The target is a Cro/Cl family transcriptional regulator from Agarivorans sp. B2Z047.

Target sequence: MGGRIVTIKENPLLALKQAVELLGGQHGAARALETRQGSVWHWINTQKRVPANLAIKLEKATDGKVTRHQLRPDLYPSEEVS

Starting nanobody, numbered sequentially along the chain: QVQLVESGGGLVQAGGSLRLSCAASGFTSDNYFIHWYRQAPGKEREWVAAISNSSSVIHYADSVKGRFTISRDNAKNTVYLQMNSLKPEDTAVYYCNVVEDFSSGRLGKYWGQGTQVTVSA

Computed backbone of the complex, before any changes:
């Protein structure tokens, strides 16, 4: 950790919230991910990010509009576009 | 401004079919989903189905899977909900909903006025 945390991750929570809203809210996201609405609530309110094992599934559920790199930059760092 | 015009509701006997239409226009981005919701009297609004703007991603509620089909005619900017094998519990006002422009931090959520579907026993 380099001593600064400001904007280090632009925002796994925001990415999660954006994905959830595209899918019709917490119930829509739960359906798309084959889980319970309460689990989605927990990710947003407690974990502040999507579980690692669901990042790719959520990306696919949004038709790529929110990517694994936005959802879990800790696991899927963005590579510079060359 | 996104604009939504719904049509196709009506009265049908159980086992019958209806096709709902949602004419949607005015999108400002390529980042949107189109949804159908429904609301029965005395109940909360319930999500039914969704389709991405590319039509490549489609989601259904379990209660309608296998009976309802969502589709989109990109040339007409119209989303359809084909409802087959209708049951009395499908009776509701059906709403078209669009969620747009998510990546800019400004969210557009747009609702139609709804179309009544009544399924008699």
């Amino acid at each position: 950790m380099g001593g600064r945390i400001v904007t280090i991750k632009e925002n796994p929570l925001l990415a999660l919230k954006q994905a959830v809203e595209l899918l019709g809210g917490q119930h829509g996201a739960a359906r798309a991910l084959e889980t319970r609405q309460g689990s989605v609530w927990h990710w947003i309110n407690t974990q502040k990010r999507v579980p690692a094992n669901l990042a790719i599934k959520l990306e696919k559920a949004t038709d790529g509009k929110v990517t694994r790199h936005q959802l879990r930059p800790d696991l899927y760092p963005s590579e510079e576009v060359s | 401004q996104v604009q939504l015009v719904e049509s196709g509701g009506g009265l049908v006997q159980a086992g019958g079919s209806l096709r709902l239409s949602c004419a949607a226009s005015g999108f400002t981005s390529d980042n949107y989903f189109i949804h159908w919701y429904r609301q029965a009297p005395g109940k909360e609004r319930e999500w039914v189905a969704a389709i991405s703007n590319s039509s490549s991603v489609i989601h259904y509620a379990d209660s309608v899977k296998g009976r309802f089909t969502i589709s989109r005619d990109n040339a007409k900017n119209t989303v359809y909900l084909q409802m087959n094998s209708l049951k009395p519990e499908d009776t509701a006002v059906y709403y078209c909903n669009v969620v747009e422009d998510f990546s800019s931090g400004r969210l557009g959520k747009y609702w139609g006025q709804g179309t009544q579907v009544t399924v008699s026993a």

All structures and outcomes here are computed predictions about the interface, not measurements.

## Trial 1

Q: In the binder's CDR2 loop, what happens on changing serine 52 to arginine and serine 54 to alanine?

A: Predicted binding is much weaker. Both serines hydrogen-bond to target Asp63, and the variant cannot be placed reliably. Losing hydroxyls suited to that carboxylate is a plausible cause, as is arginine's bulk. The starting design stays.

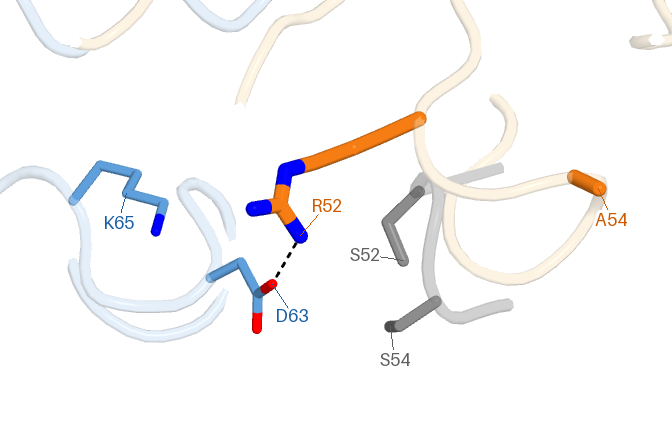
Serine 52 to arginine and serine 54 to alanine near target Asp63 and Lys65, with old side chains gray, new ones orange and target residues blue. These views use one predicted model apiece and draw its polar contacts as dashes; the text goes by what most predictions agree on, which may be fewer bonds.

## Trial 2

Q: How do asparagine 31 to leucine and phenylalanine 33 to tyrosine fare in CDR1?

A: They are predicted to be very harmful and are dropped. Binder Asn31 only grazes the target, whereas Phe33 rests against target Leu22, Leu23, Thr62 and Lys65. A hydroxyl may suit that partly greasy patch poorly, but the variant's position is uncertain and neither mutation is isolated.

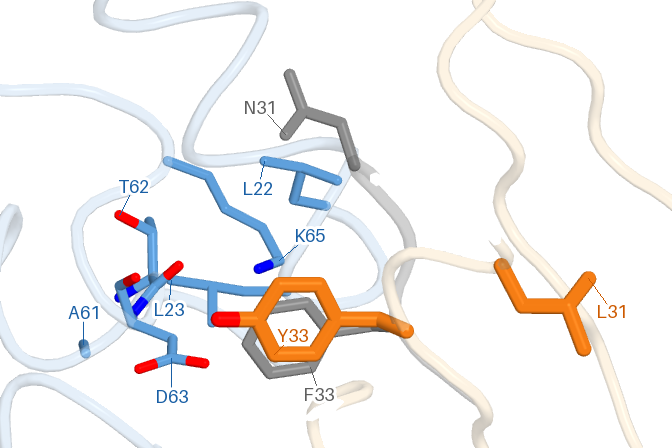
Asparagine 31 to leucine and phenylalanine 33 to tyrosine, overlaid on the earlier pose near target Leu22, Leu23 and Lys65.

## Trial 3

Q: What about tyrosine 32 to arginine in CDR1, with leucine 107 to tyrosine in CDR3?

A: By the model, this variant is far less likely to bind, so it is discarded. Binder Tyr32 brushes target Leu22 and Lys65, while Leu107 leans on target Glu21. Arginine might repel the lysine, though no dependable structure shows this.

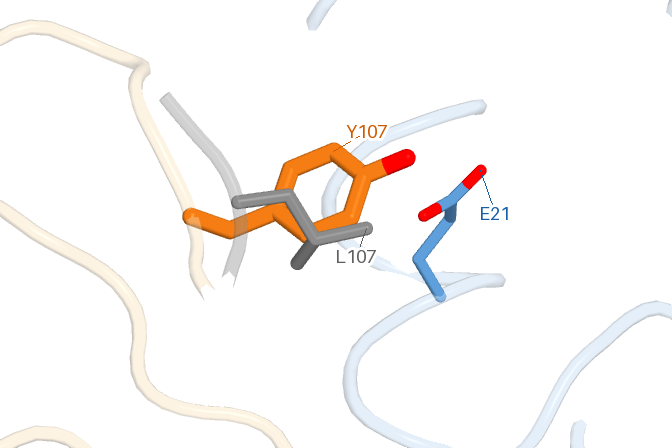
Leucine 107 to tyrosine, overlaid on the earlier pose beside target Glu21.

## Trial 4

Q: What follows from serine 54 to tyrosine in CDR2 and valine 99 to alanine in CDR3?

A: The modelled interface deteriorates sharply, and neither is kept. Binder Ser54 hydrogen-bonds to target Asp63, and Val99 meets target Leu22. The new contacts are uncertain, but tyrosine may be too long for the bond and alanine too short to cover the leucine.

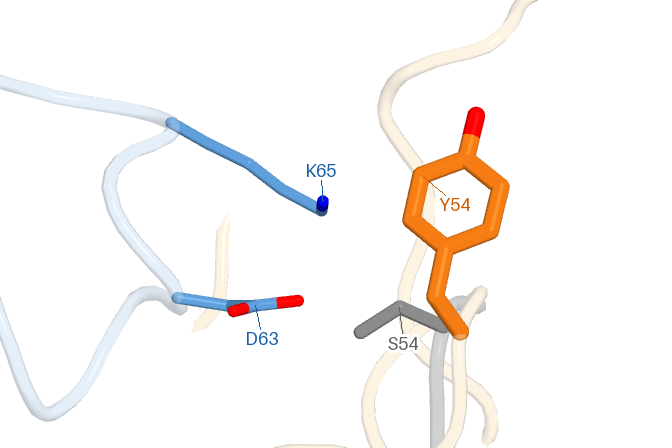
Serine 54 to tyrosine, overlaid on the earlier pose near target Asp63 and Lys65.

## Trial 5

Q: How does CDR1 respond to aspartate 30 to serine and tyrosine 32 to histidine?

A: Predicted binding is weaker, so the starting design stands. Both original residues skim target Lys65, and binder Tyr32 also skims target Leu22. These faint contacts do not explain the loss, and the variant has no reliable placement.

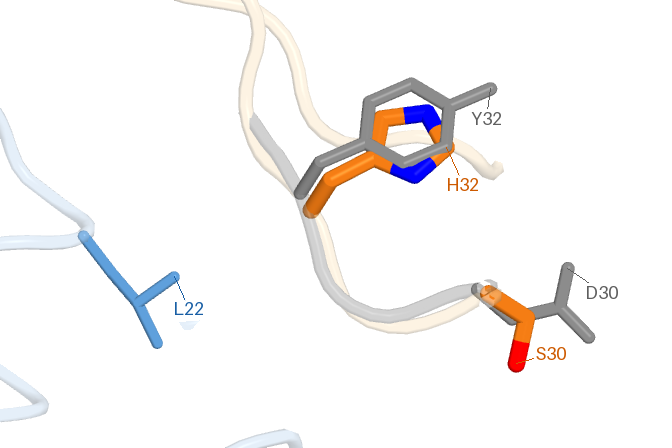
Aspartate 30 to serine and tyrosine 32 to histidine, with target Leu22.

## Trial 6

Q: In CDR3, what comes of phenylalanine 102 to serine and serine 103 to proline?

A: The pair is predicted to be very harmful and is set aside. Binder Phe102 just reaches target Gln18, and Ser103 makes no lasting contact. Proline restricts the backbone and might distort the loop, but the variant's placement is too doubtful to tell.

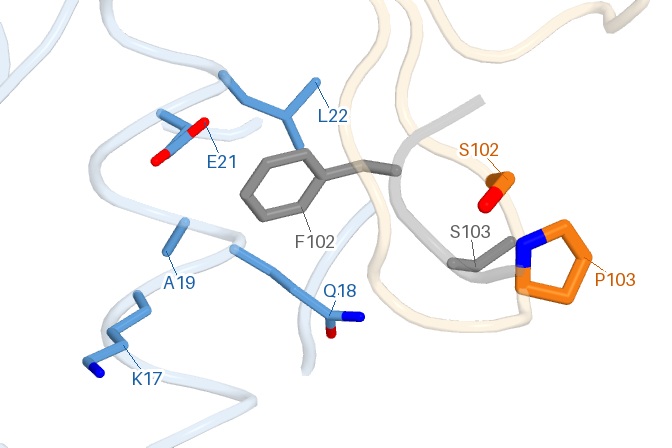
Phenylalanine 102 to serine and serine 103 to proline, overlaid on the earlier pose near target Gln18 and Leu22.

## Trial 7

Q: What do asparagine 53 to lysine and valine 57 to arginine do in CDR2?

A: Modelled binding weakens greatly, and both are dropped. Binder Asn53 hydrogen-bonds to target Lys65, while Val57 sits against target Ala61 and Asp63. No trustworthy arrangement emerges for the variant. Lysine facing lysine could repel, and arginine could crowd the valine's space.

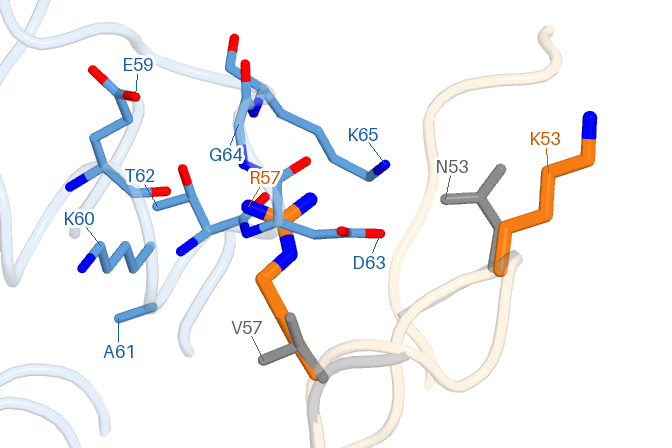
Asparagine 53 to lysine and valine 57 to arginine, overlaid on the earlier pose near target Ala61, Asp63 and Lys65.

## Trial 8

Q: What if aspartate 30 to tyrosine in CDR1 accompanies phenylalanine 102 to leucine in CDR3?

A: The variant is less likely to bind, by the model, and is not kept. Binder Asp30 and Phe102 lightly touch target Lys65 and Gln18, respectively. With the new placement unresolved, the contacts offer no explanation.

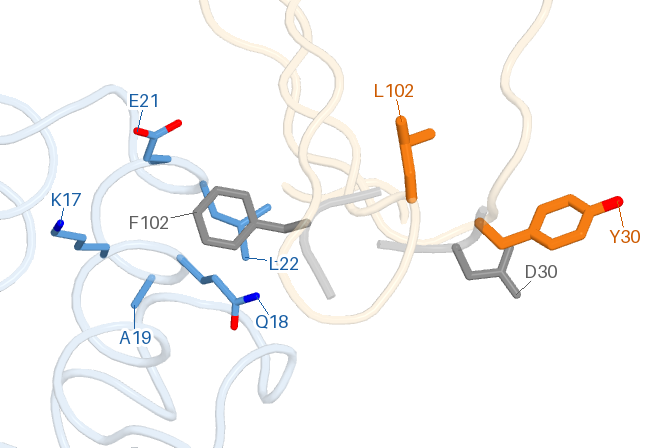
Aspartate 30 to tyrosine and phenylalanine 102 to leucine, overlaid on the earlier pose with target Gln18 and Leu22.

## Trial 9

Q: What does tyrosine 32 to histidine do alone?

A: It is predicted to be harmful and is dropped. The complex again becomes uncertain, so this mutation could account for trial 5. Since binder Tyr32 only brushes target Leu22 and Lys65, its larger ring may instead support the shape of CDR1.

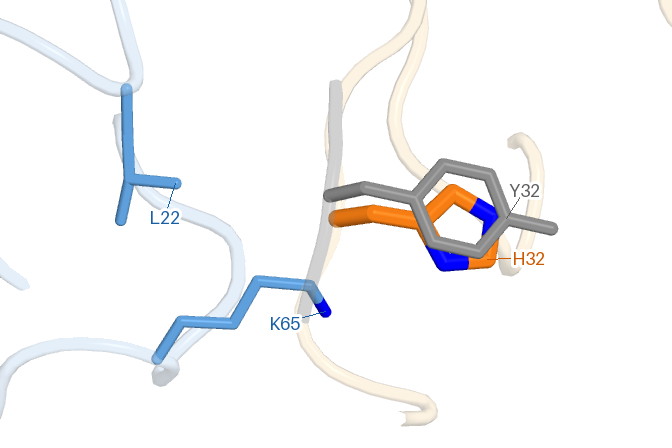
Tyrosine 32 to histidine near target Leu22 and Lys65.

## Trial 10

Q: How does histidine 35 to isoleucine in CDR1 combine with serine 54 to tyrosine?

A: Predicted binding falls steeply, and neither is retained. Binder His35 hydrogen-bonds to the backbone of target Leu22 and lies against Leu23. Isoleucine's side chain cannot make that bond, and tyrosine may disturb the bond to target Asp63, though the new contacts are unknown.

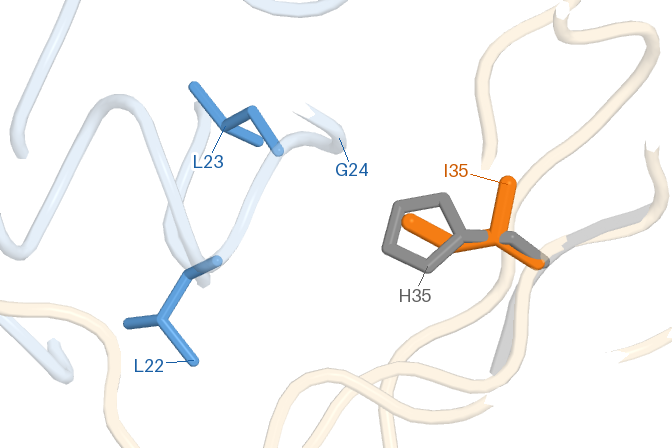
Histidine 35 to isoleucine, overlaid on the earlier pose near target Leu22, Leu23 and Gly24.

## Trial 11

Q: What is the effect of histidine 35 to phenylalanine alone?

A: The modelled interface deteriorates badly, so the starting design remains. Phenylalanine keeps a ring but lacks the nitrogens that can bond to the backbone of target Leu22. The variant finds no convincing fit, suggesting that this site needs histidine's polarity or smaller size.

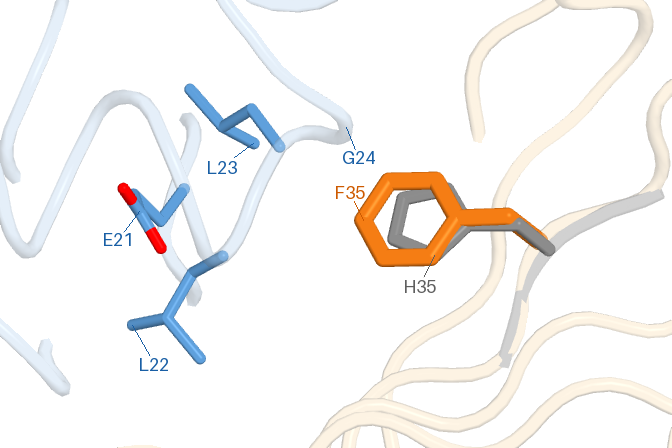
Histidine 35 to phenylalanine, overlaid on the earlier pose near target Leu22 and Leu23.

## Trial 12

Q: What results from aspartate 30 to tryptophan with serine 54 to alanine?

A: Binding becomes far less likely, by the model, and both are discarded. Binder Asp30 is peripheral, while alanine removes the hydroxyl that meets target Asp63. That loss is shared with trial 1, but the complex is uncertain and tryptophan may also contribute.

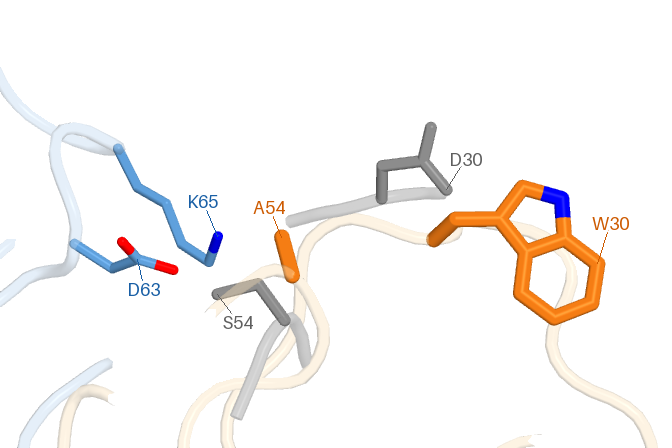
Aspartate 30 to tryptophan and serine 54 to alanine, overlaid on the earlier pose near target Asp63 and Lys65.

## Trial 13

Q: How do asparagine 31 to arginine and serine 54 to threonine fare?

A: Predicted binding is stronger, making this the best design so far. Where asparagine only grazed target Leu22 and Lys65, binder Arg31 lies along Lys65 and hydrogen-bonds to its backbone. Thr54 keeps the bond to target Asp63, and framework Trp47 gains contact with target Gly28. Arginine's reach plausibly helps, although neither mutation is tested alone.

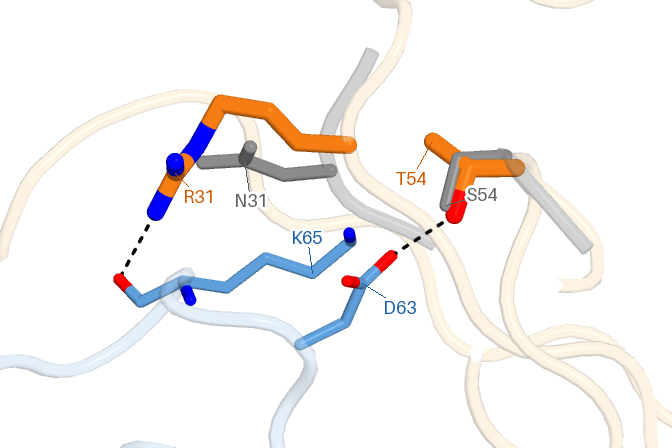
Asparagine 31 to arginine and serine 54 to threonine near target Asp63 and Lys65.

## Trial 14

Q: On that design, what follows from phenylalanine 33 to valine and leucine 107 to glutamate?

A: They are predicted to be very harmful and are dropped. Binder Phe33 spans target Leu22, Leu23, Thr62, Asp63 and Lys65, while Leu107 meets target Gln18 and Glu21. Valine may leave a gap and glutamate may repel Glu21, but no reliable geometry confirms either.

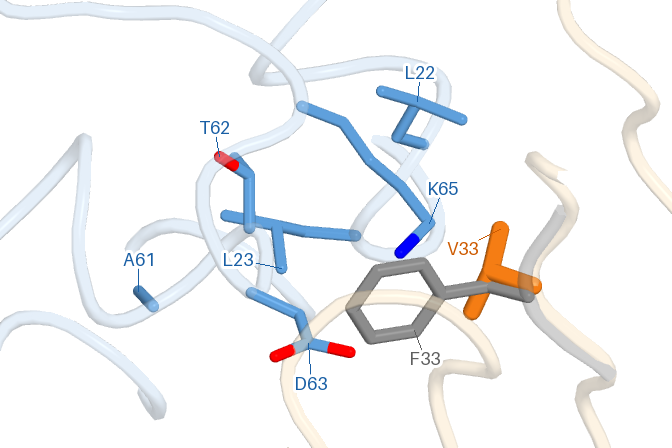
Phenylalanine 33 to valine, overlaid on the earlier pose near target Leu22, Leu23 and Thr62.

## Trial 15

Q: What about serine 103 to arginine and leucine 107 to isoleucine in CDR3?

A: Predicted binding is about the same, and the best design so far stays. Binder position 103 has no persistent contact before or after. Ile107 keeps leucine's contact with target Gln18 but loses Glu21, suggesting some latitude here.

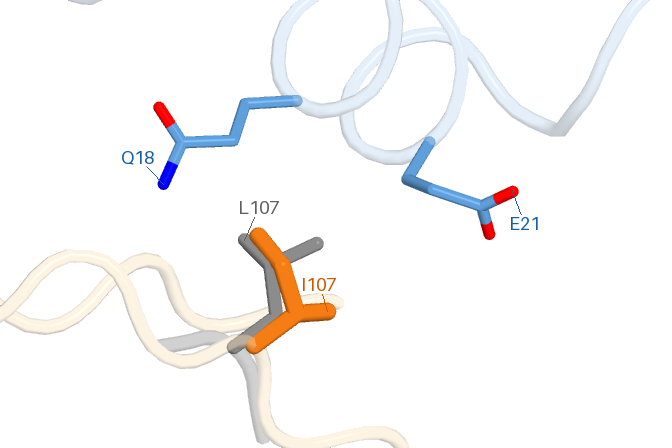
Leucine 107 to isoleucine near target Gln18 and Glu21.

## Trial 16

Q: What does asparagine 53 to aspartate do in CDR2?

A: The modelled interface improves, and the mutation is carried forward. A hydrogen bond to target Lys65 becomes a salt bridge with little change in side-chain size. Binder Asp53 also lies near the like charge of target Asp63, but the attraction apparently outweighs that cost.

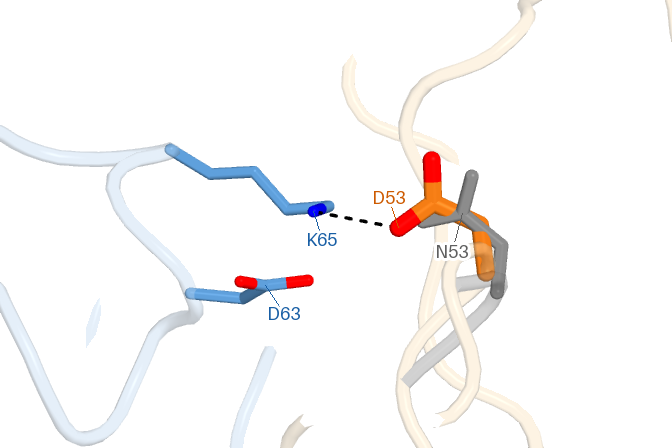
Asparagine 53 to aspartate near target Asp63 and Lys65.

## Trial 17

Q: What happens with phenylalanine 33 to tyrosine and, in CDR3, aspartate 101 to glycine?

A: Predicted binding is much weaker, so neither is kept. Binder Tyr33 gains hydrogen bonds to the backbone of target Ala61 and Asp63 but stops nestling against Asp63 and Lys65. Binder Trp47 loses target Gly24 and Gly28, and binder Ser56 loses its bond to Asp63. Position 101 stays marginal. The hydroxyl may shift the binder, or glycine may loosen CDR3.

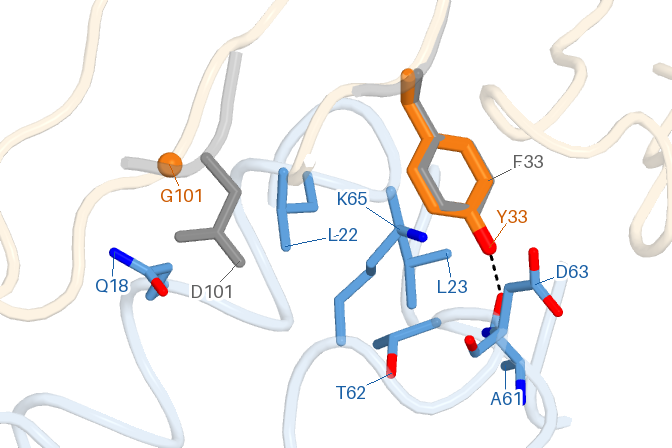
Phenylalanine 33 to tyrosine and aspartate 101 to glycine near target Leu22, Ala61 and Asp63.

## Trial 18

Q: How does leucine 107 to tyrosine fare alone?

A: It is predicted to be harmless but brings no clear gain, so leucine stays. Binder Tyr107 retains target Glu21 and loses Gln18 and Leu22, while binder Asp101 gains a hydrogen bond to Gln18, perhaps compensating. This points toward position 32 as the trouble in trial 3, although the surrounding design differs.

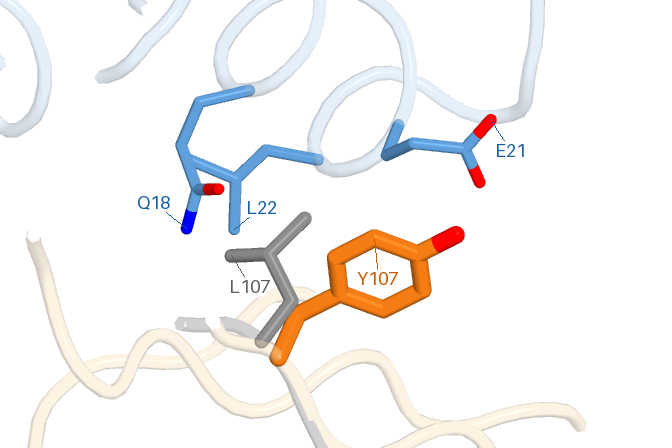
Leucine 107 to tyrosine near target Gln18, Glu21 and Leu22.

## Trial 19

Q: What comes of serine 56 to arginine in CDR2 and aspartate 101 to leucine in CDR3?

A: The pair is predicted to be helpful and is kept. Binder Arg56 rests against target Asp63, replacing serine's hydrogen bond with a salt bridge. Leu101 settles against target Gln18 and Leu22, where aspartate hardly engaged the target. Charge pairing and hydrophobic contact may both contribute, but their shares cannot be separated.

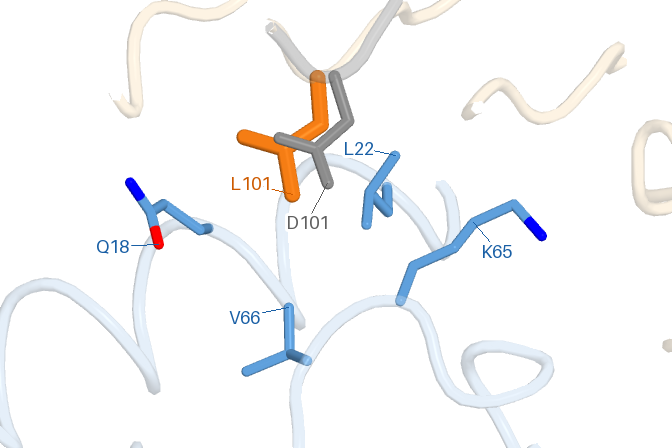
Aspartate 101 to leucine near target Gln18 and Leu22.

## What the predictions favor

The best design overall carries Arg31, Asp53, Thr54, Arg56 and Leu101, and its predicted binding is far stronger than the starting design's.

Final sequence: QVQLVESGGGLVQAGGSLRLSCAASGFTSDRYFIHWYRQAPGKEREWVAAISDTSRVIHYADSVKGRFTISRDNAKNTVYLQMNSLKPEDTAVYYCNVVELFSSGRLGKYWGQGTQVTVSA

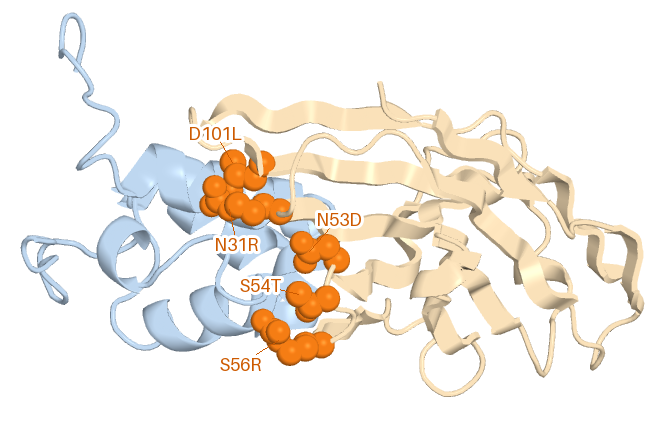
The final complex, with the target pale blue, the binder pale orange and side chains that differ from the start as orange spheres.

Around target Asp63 and Lys65, the predictions favor complementary polar side chains on the binder: small hydroxyl residues at 52 and 54 and arginine at 56 for Asp63, with aspartate at 53 for the lysine's charge and arginine at 31 for its backbone. Around target Leu22, they favor hydrophobic Phe33, Val99 and Leu101, with His35 supplying a hydrogen bond.

Binder Tyr37, Trp47 and His59 extend the interface, as do salt bridges from binder Asp62 to target Arg31 and binder Lys109 to target Glu21, though none of these positions is varied. Position 107 tolerates isoleucine or tyrosine.

The predictions argue most directly against phenylalanine at 35 and histidine at 32. From paired mutations, and so less certainly, they also discourage replacing Phe33 or Phe102, putting alanine or tyrosine at 54, and introducing lysine at 53 or glutamate at 107.